Side-chain choices for a nanobody against a manganese transport regulator

A binder at this site must cover exposed aromatic rings while accommodating the acidic and basic side chains around them, since burying a charge without a partner is costly. The site is a mostly helical surface of the manganese transport regulator from Peptoniphilus, and the binder is a nanobody. All structures and binding effects here are predicted by computation, not measured in a laboratory.

Target sequence: MSPSKEDYIKNIFKDIEERGYSLNKDLSFYLKVSKPSVTEMIKKLSEEGLVYVENQKIYLTRDGEKIAKKLISIHRLWEQFLEKVLDFDEDEIHDQADLLEHATGDKLMESLNKHLDYPKICPHGQKVYINLED

Starting nanobody: EVQLVESGGGLVQPGRSLTLSCAASLFTFSKFIMGWYRQAPGKQRELVAAINDDIMLIADSVKGRFTISRDNAKNSIYLQMNSLRPEDTALYYCAANEGGDVTFHYWGQGTQVTVSS

Backbone model:
């Protein structure tokens, strides 16, 4: 199953947060897809106003950033719930949260967020962006 | 429980070689992307090399001198460091990533490599 637009947007955001930009070769490597496939998806995301490319470096637009922050926040809320409430094994939490984030609509996200008391930082020290002021 | 244990660090002279090993206790080791990071005193931690099945990412600063490899039967990765330079002096960390994500989630404690005459 090939990575979704959401998977690309999330990972571009993570690259930007770490290094200031994302690269085709890194996305190809970590998402396990060919470089031409990355090029095709980046073109599609650019046409949708979600990313842009400058000097071979990939960046998010404001709209792309909003989508990334929401997806990552849902993922991290699920990680906290799985770990703190359900006592999931550490090496299974990430995979399970990945599955749940794609199935989490706005109502479920808000209920989960409220249940966890609107955490700003997950147990692993990572940001829950929907609960942070910008 | 996830554990990554590095070994093979030490003091070596410039121009010499050294091999680092990392033994992993990971559930289904073969599915993980594995990597080596390093952190020199006063600097940020940086990626040195990563391996995904047979595909490798090598940092430009060490390209042509360092090679990463993996042995799934031994749940281990290796970093072969050739033509070592003083600027390669750092604490070297093993890291693991489940794939589909650019972020490494599991980290070892590190092994020190010191290159000096």

Residues are numbered sequentially along each chain, not by an antibody scheme. At the start, the binder's I33 in CDR1 and A50, N52, I55 and L57 in CDR2 gather around target F29. CDR3 reaches target N11, K14, Y30 and H94, and binder K31 pairs with target D95. Each candidate makes replacements in the working design, the best nanobody so far, and is compared with it.

What happens with F27R/D101H? The predicted effect is negative. In CDR3, D101 forms a salt bridge with target K14, whereas H101 makes a backbone hydrogen bond to target Y30. In CDR1, F27 grazes target D91, and R27 finds no lasting partner. CDR2 gains contacts, but binder G100 and V102 lose backbone hydrogen bonds, so a loosened CDR3 may be the cost.

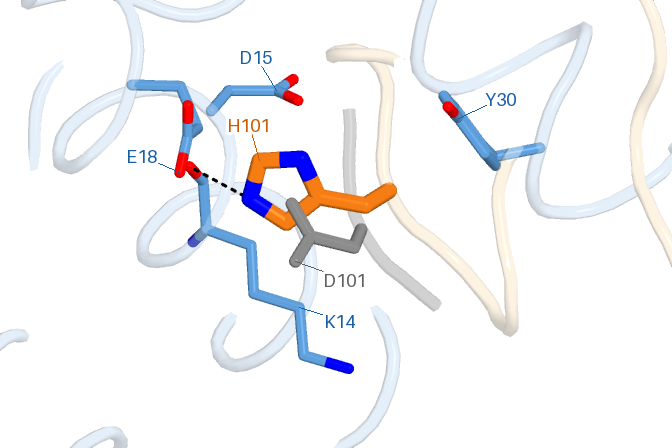
D101H near target K14 and Y30, with the old binder laid onto the new pose, the old side chain gray, the new one orange and target residues blue. Dashes in these pictures mark polar contacts in a single prediction; the text counts only contacts that most of the models share.

How does D101Y/Y106H fare? It is predicted to bind far worse. These CDR3 replacements remove the charge that pairs with target K14 and alter a residue at the fringe of target E90 and D91. The candidate cannot be placed reliably, so its new contacts are unknown.

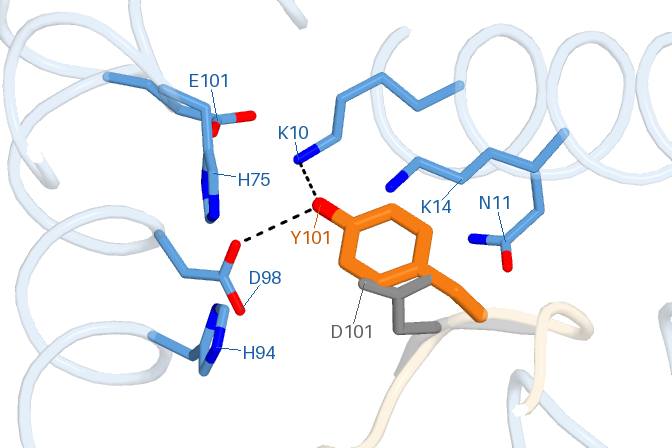
D101Y with target K10, K14, H75 and H94.

Can acid and amide trade places, as in N52D/D101N? The exchange is predicted to be very damaging. N52 in CDR2 hydrogen-bonds to the backbone of target F29, and aspartate lacks its donor group. N101 keeps aspartate's shape but cannot form a salt bridge with target K14. Either loss could matter, and there is no dependable pose to consult.

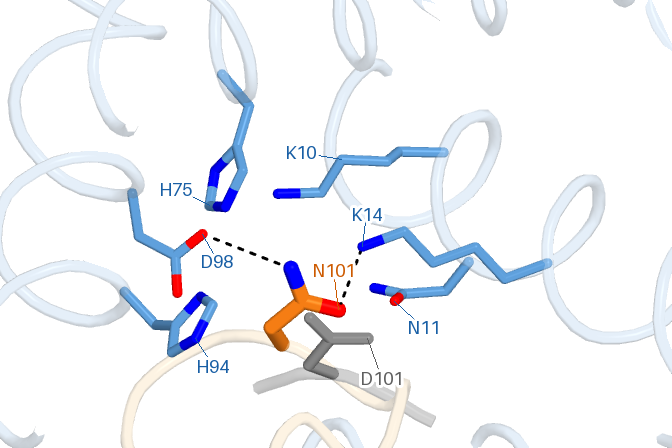
D101N with target N11, K14 and H94.

What about D101W/F104Y in CDR3? This is a much poorer predicted binder. A bulky ring replaces the partner of target K14, and the ring resting on target Y30 gains a hydroxyl. No convincing arrangement emerges, and neither replacement can be blamed alone.

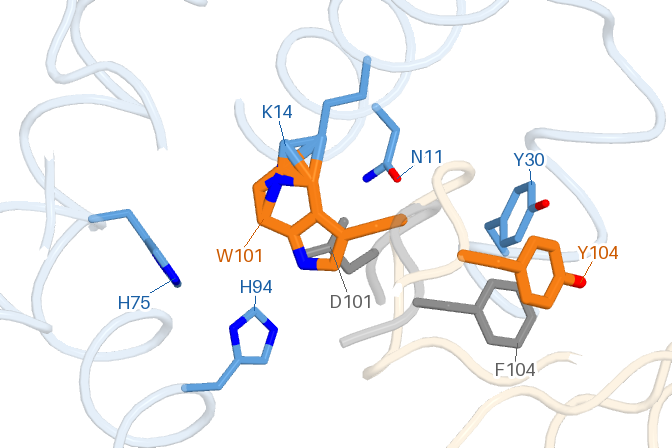
D101W/F104Y with target K14, Y30 and H94.

What does I33W do by itself? Its predicted effect is strongly negative. I33 in CDR1 lies against target F29, Y30 and K32. Tryptophan may be too large for that space, although its placement is too uncertain to show a clash.

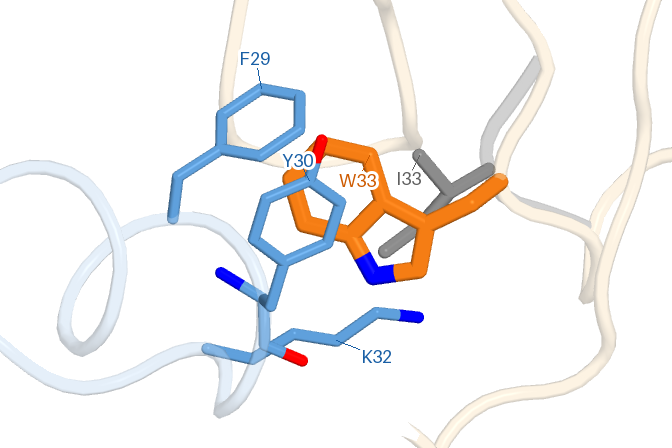
I33W laid onto the earlier design's pose, beside target F29, Y30 and K32.

How does I55L/H105K compare? It is predicted to bind better and becomes the working design. In CDR2, L55 keeps isoleucine's contact with target F29 and also reaches K32. In CDR3, H105 rests on target H94, while K105 forms a salt bridge with target E79 and lies along H124 and Q126.

The whole pose shifts too. Binder F27 meets target E90 and framework Y37 hydrogen-bonds to target E18, while binder G100 loses its backbone hydrogen bonds and D101 its bridge to target K14. The gain may come from either replacement or from the new fit they produce together.

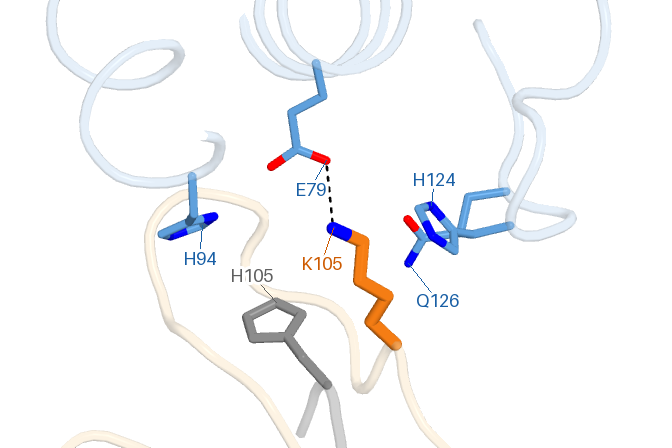
H105K with target E79, H94, H124 and Q126.

What follows from E98Y/V102F in CDR3? The pair is predicted to be damaging. Y98 stays against target H94, but a hydrogen bond to the target's D91 backbone replaces the one E98 makes to H94. V102 nestles among target K10, N11, K14 and I72, whereas F102 reaches only K10 and N11. Binder T103 also loses its hydrogen bond to target R76, suggesting that the loop sits less well.

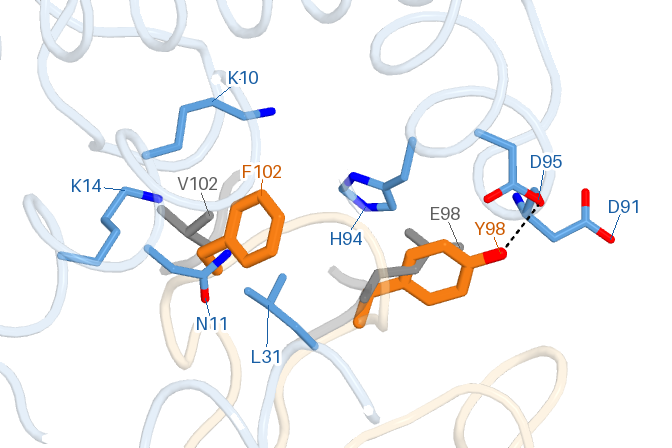
E98Y/V102F with target K10, N11, D91 and H94.

And I33L/M56Y? This candidate is a poorer predicted binder. L33 touches target F29 and Y30 as isoleucine does, and position 56 in CDR2 only skims F29 before and after. Binder N52, however, loses its hydrogen bond to target F29 and its contact with K32, so the harm may be indirect.

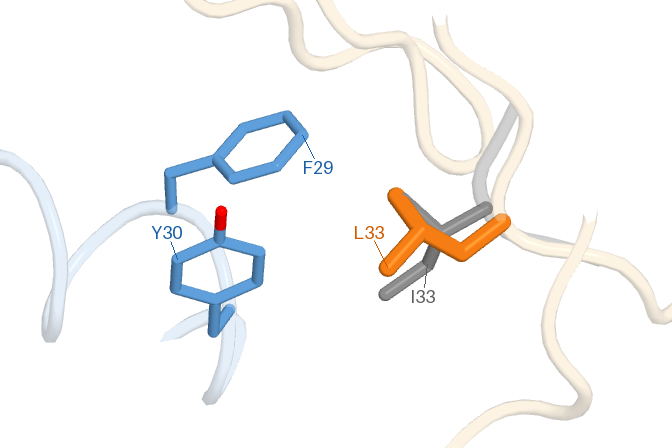
I33L beside target F29 and Y30.

How do the adjacent tyrosines of D101Y/V102Y perform? The candidate is predicted to bind much worse. In the shifted pose D101 pairs with target R76, and Y101 trades that for contact with target N11 and L31. Y102 gives up valine's contact with target I72 but hydrogen-bonds to target K10, H75 and E101. These new bonds apparently cannot repay the losses, which include the bond from binder T103 to target R76.

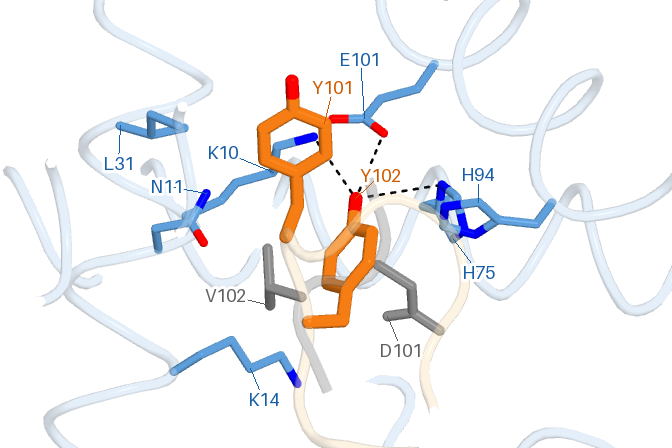
D101Y/V102Y with target K10, N11, L31, H75 and E101.

What is the effect of I51P/T103E? It is predicted to be severely damaging. I51 hardly meets target F29, but proline could distort the CDR2 backbone. T103 in CDR3 hydrogen-bonds to target R76. Glutamate might seem a natural partner for arginine, but without a trustworthy pose its contribution is unknown.

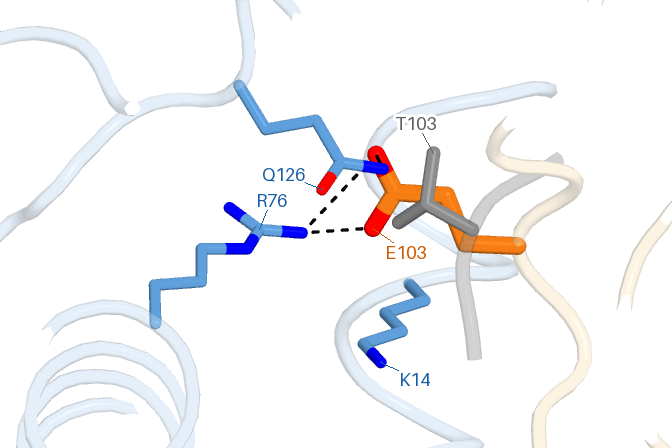
T103E with target K14, R76 and Q126.

Does L57Y suit CDR2? The predicted effect is strongly negative. L57 lies against target K25 and F29, and with tyrosine no reliable complex is found. A compact aliphatic side chain may fit here better than a long ring with a polar tip.

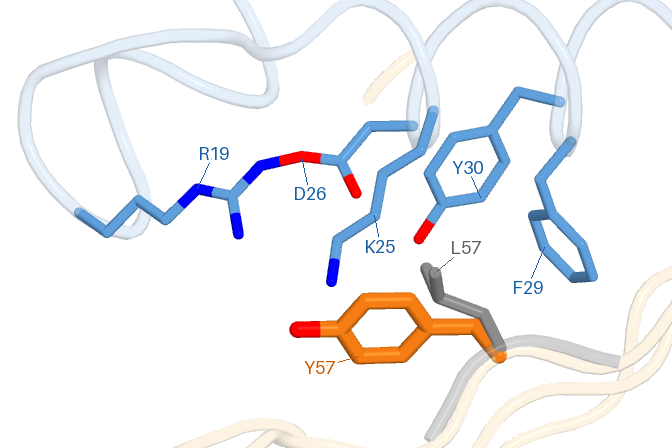
L57Y laid onto the earlier design's pose, near target K25, D26 and F29.

What does N97L bring to CDR3? It gives a better predicted binder and is carried forward. Both side chains merely brush target K14, while binder E98 loses a backbone hydrogen bond to target H94 and K105 loses touch with target Q126. These contacts do not explain the gain.

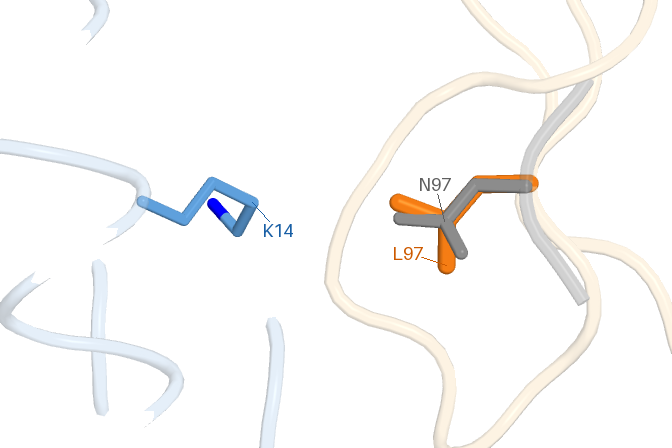
N97L beside target K14.

How does L57E fare? It is predicted to bind worse. E57 still touches target F29, but loses leucine's contact with target K25 and sits close to the acidic D26. Charge repulsion is a likely cost, and together with L57Y this suggests a preference for a medium-sized nonpolar residue.

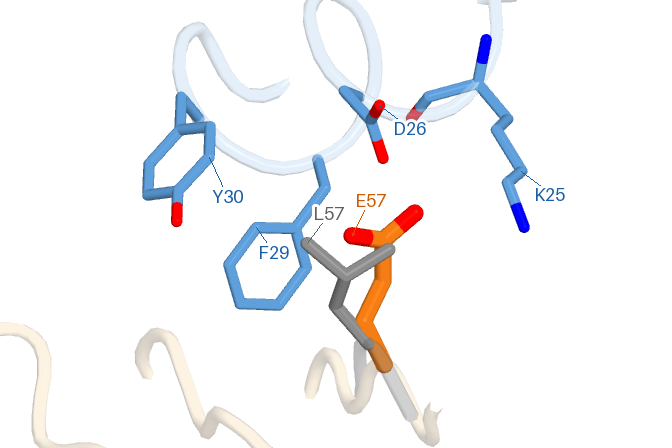
L57E with target K25, D26, F29 and Y30.

What comes of E98Y/T103H? The pair is predicted to be advantageous and joins the working design. Y98 keeps the contact with target H94 and adds packing and a hydrogen bond to D95. H103 preserves threonine's hydrogen bond to target R76, adds one to E17, and rests on I72 and Y129 instead of Q126. Binder D101 also regains its salt bridge with target R76. E98Y is part of the poorer E98Y/V102F candidate too, so its context seems to matter, and neither replacement earns sole credit.

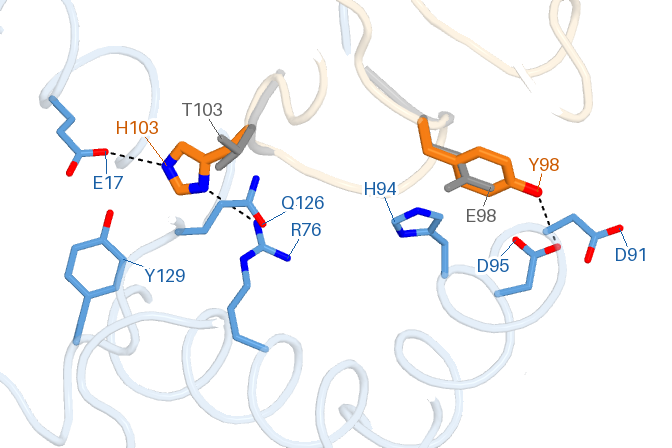
E98Y/T103H with target E17, R76, H94, D95 and Y129.

Where does L55I/K105E lead? The predicted effect is negative. I55 touches target F29 and K32 just as leucine does. K105 now spans target H94, H124 and Q126, while E105 holds only H124, albeit with a hydrogen bond. The bridge from binder D101 to target R76 also disappears. The contacts point toward position 105, though this pair does not isolate it.

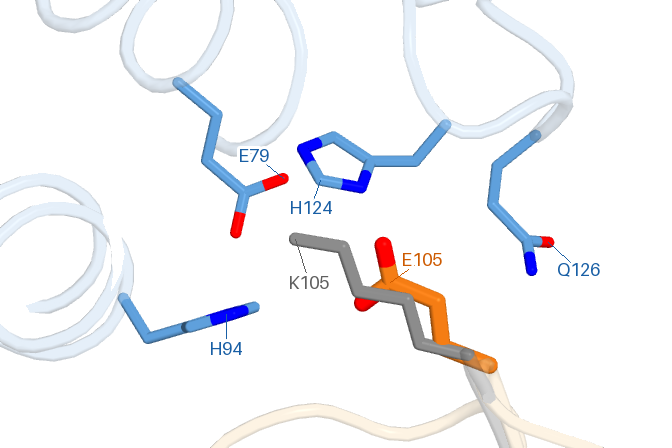
K105E with target E79, H94, H124 and Q126.

What about K31G/K105N? This candidate is predicted to bind worse. K31 in CDR1 by now only grazes target D95, and glycine makes no stable contact. N105 keeps target H124 but not H94 or Q126. New backbone hydrogen bonds appear in CDR3, yet binder F27, L97 and H103 each lose packing, which may outweigh them.

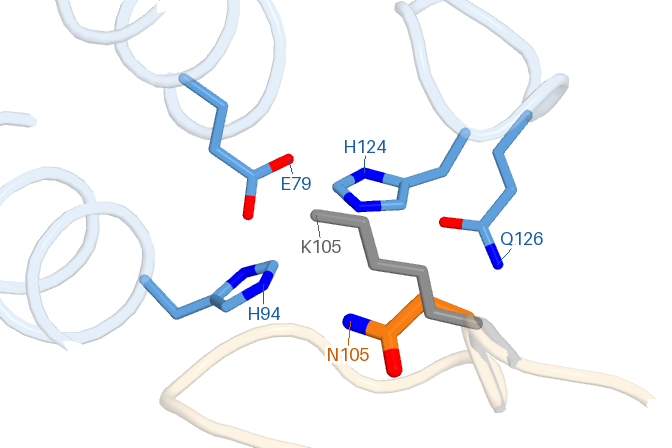
K105N with target E79, H94, H124 and Q126.

What does K105H, a return to the starting residue, do alone? It makes a poorer predicted binder, so lysine stays. H105 touches target H94 and H124 but misses Q126, and binder Y37 loses its packing against target E18. This isolates a benefit of lysine, plausibly its reach and its positive charge in the neighborhood of target E79.

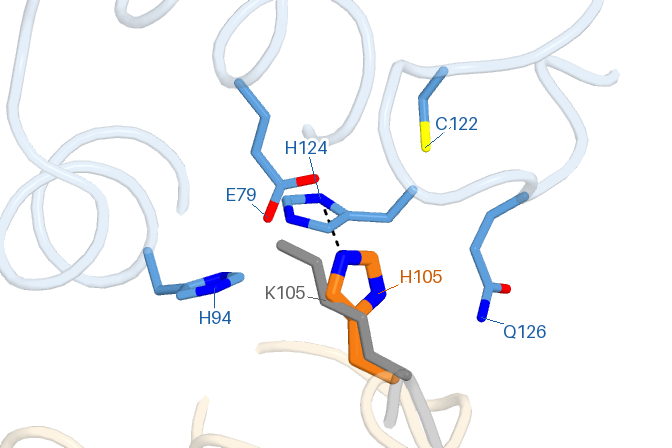
K105H with target E79, H94, H124 and Q126.

The best design overall carries I55L/N97L/E98Y/T103H/H105K. It is predicted to bind far better than the start, and its interface is modelled with confidence.

Final nanobody: EVQLVESGGGLVQPGRSLTLSCAASLFTFSKFIMGWYRQAPGKQRELVAAINDDLMLIADSVKGRFTISRDNAKNSIYLQMNSLRPEDTALYYCAALYGGDVHFKYWGQGTQVTVSS

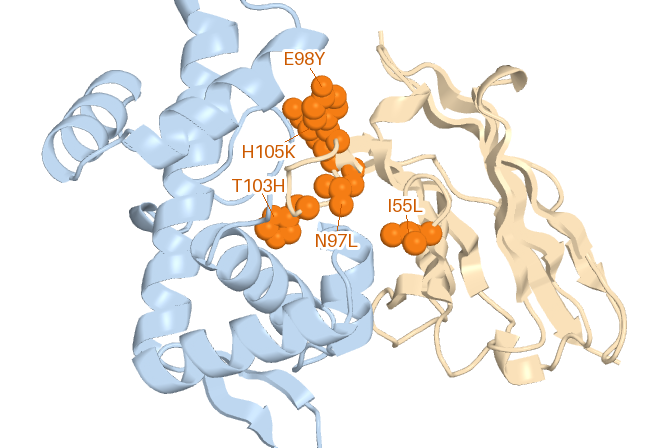
The whole final complex, with the target pale blue, the binder pale orange and side chains that differ from the start as orange spheres.

What, then, does this target want from a binder? Around target F29 and Y30, the predictions favor modestly sized nonpolar side chains, supplied by binder I33, A50, L55, L57 and L97, with N52 hydrogen-bonding to the target backbone. Polar contacts border this patch: binder D53 and D60 pair with target K32 and K25, and binder Y37 bonds to target E18.

In CDR3 they favor an acid at 101 for target R76, a small branched residue at 102 and a long, positive lysine at 105. Rings that can both pack and hydrogen-bond are favored at 98 and 103, at least as a pair, while binder F27 and Y106 cover target E90.

The predictions argue against tryptophan at 33, tyrosine or glutamate at 57, and histidine at 105. Replacing D101, placing an aromatic ring at 102 or putting proline at 51 also looks unfavorable, though that evidence comes only from paired replacements.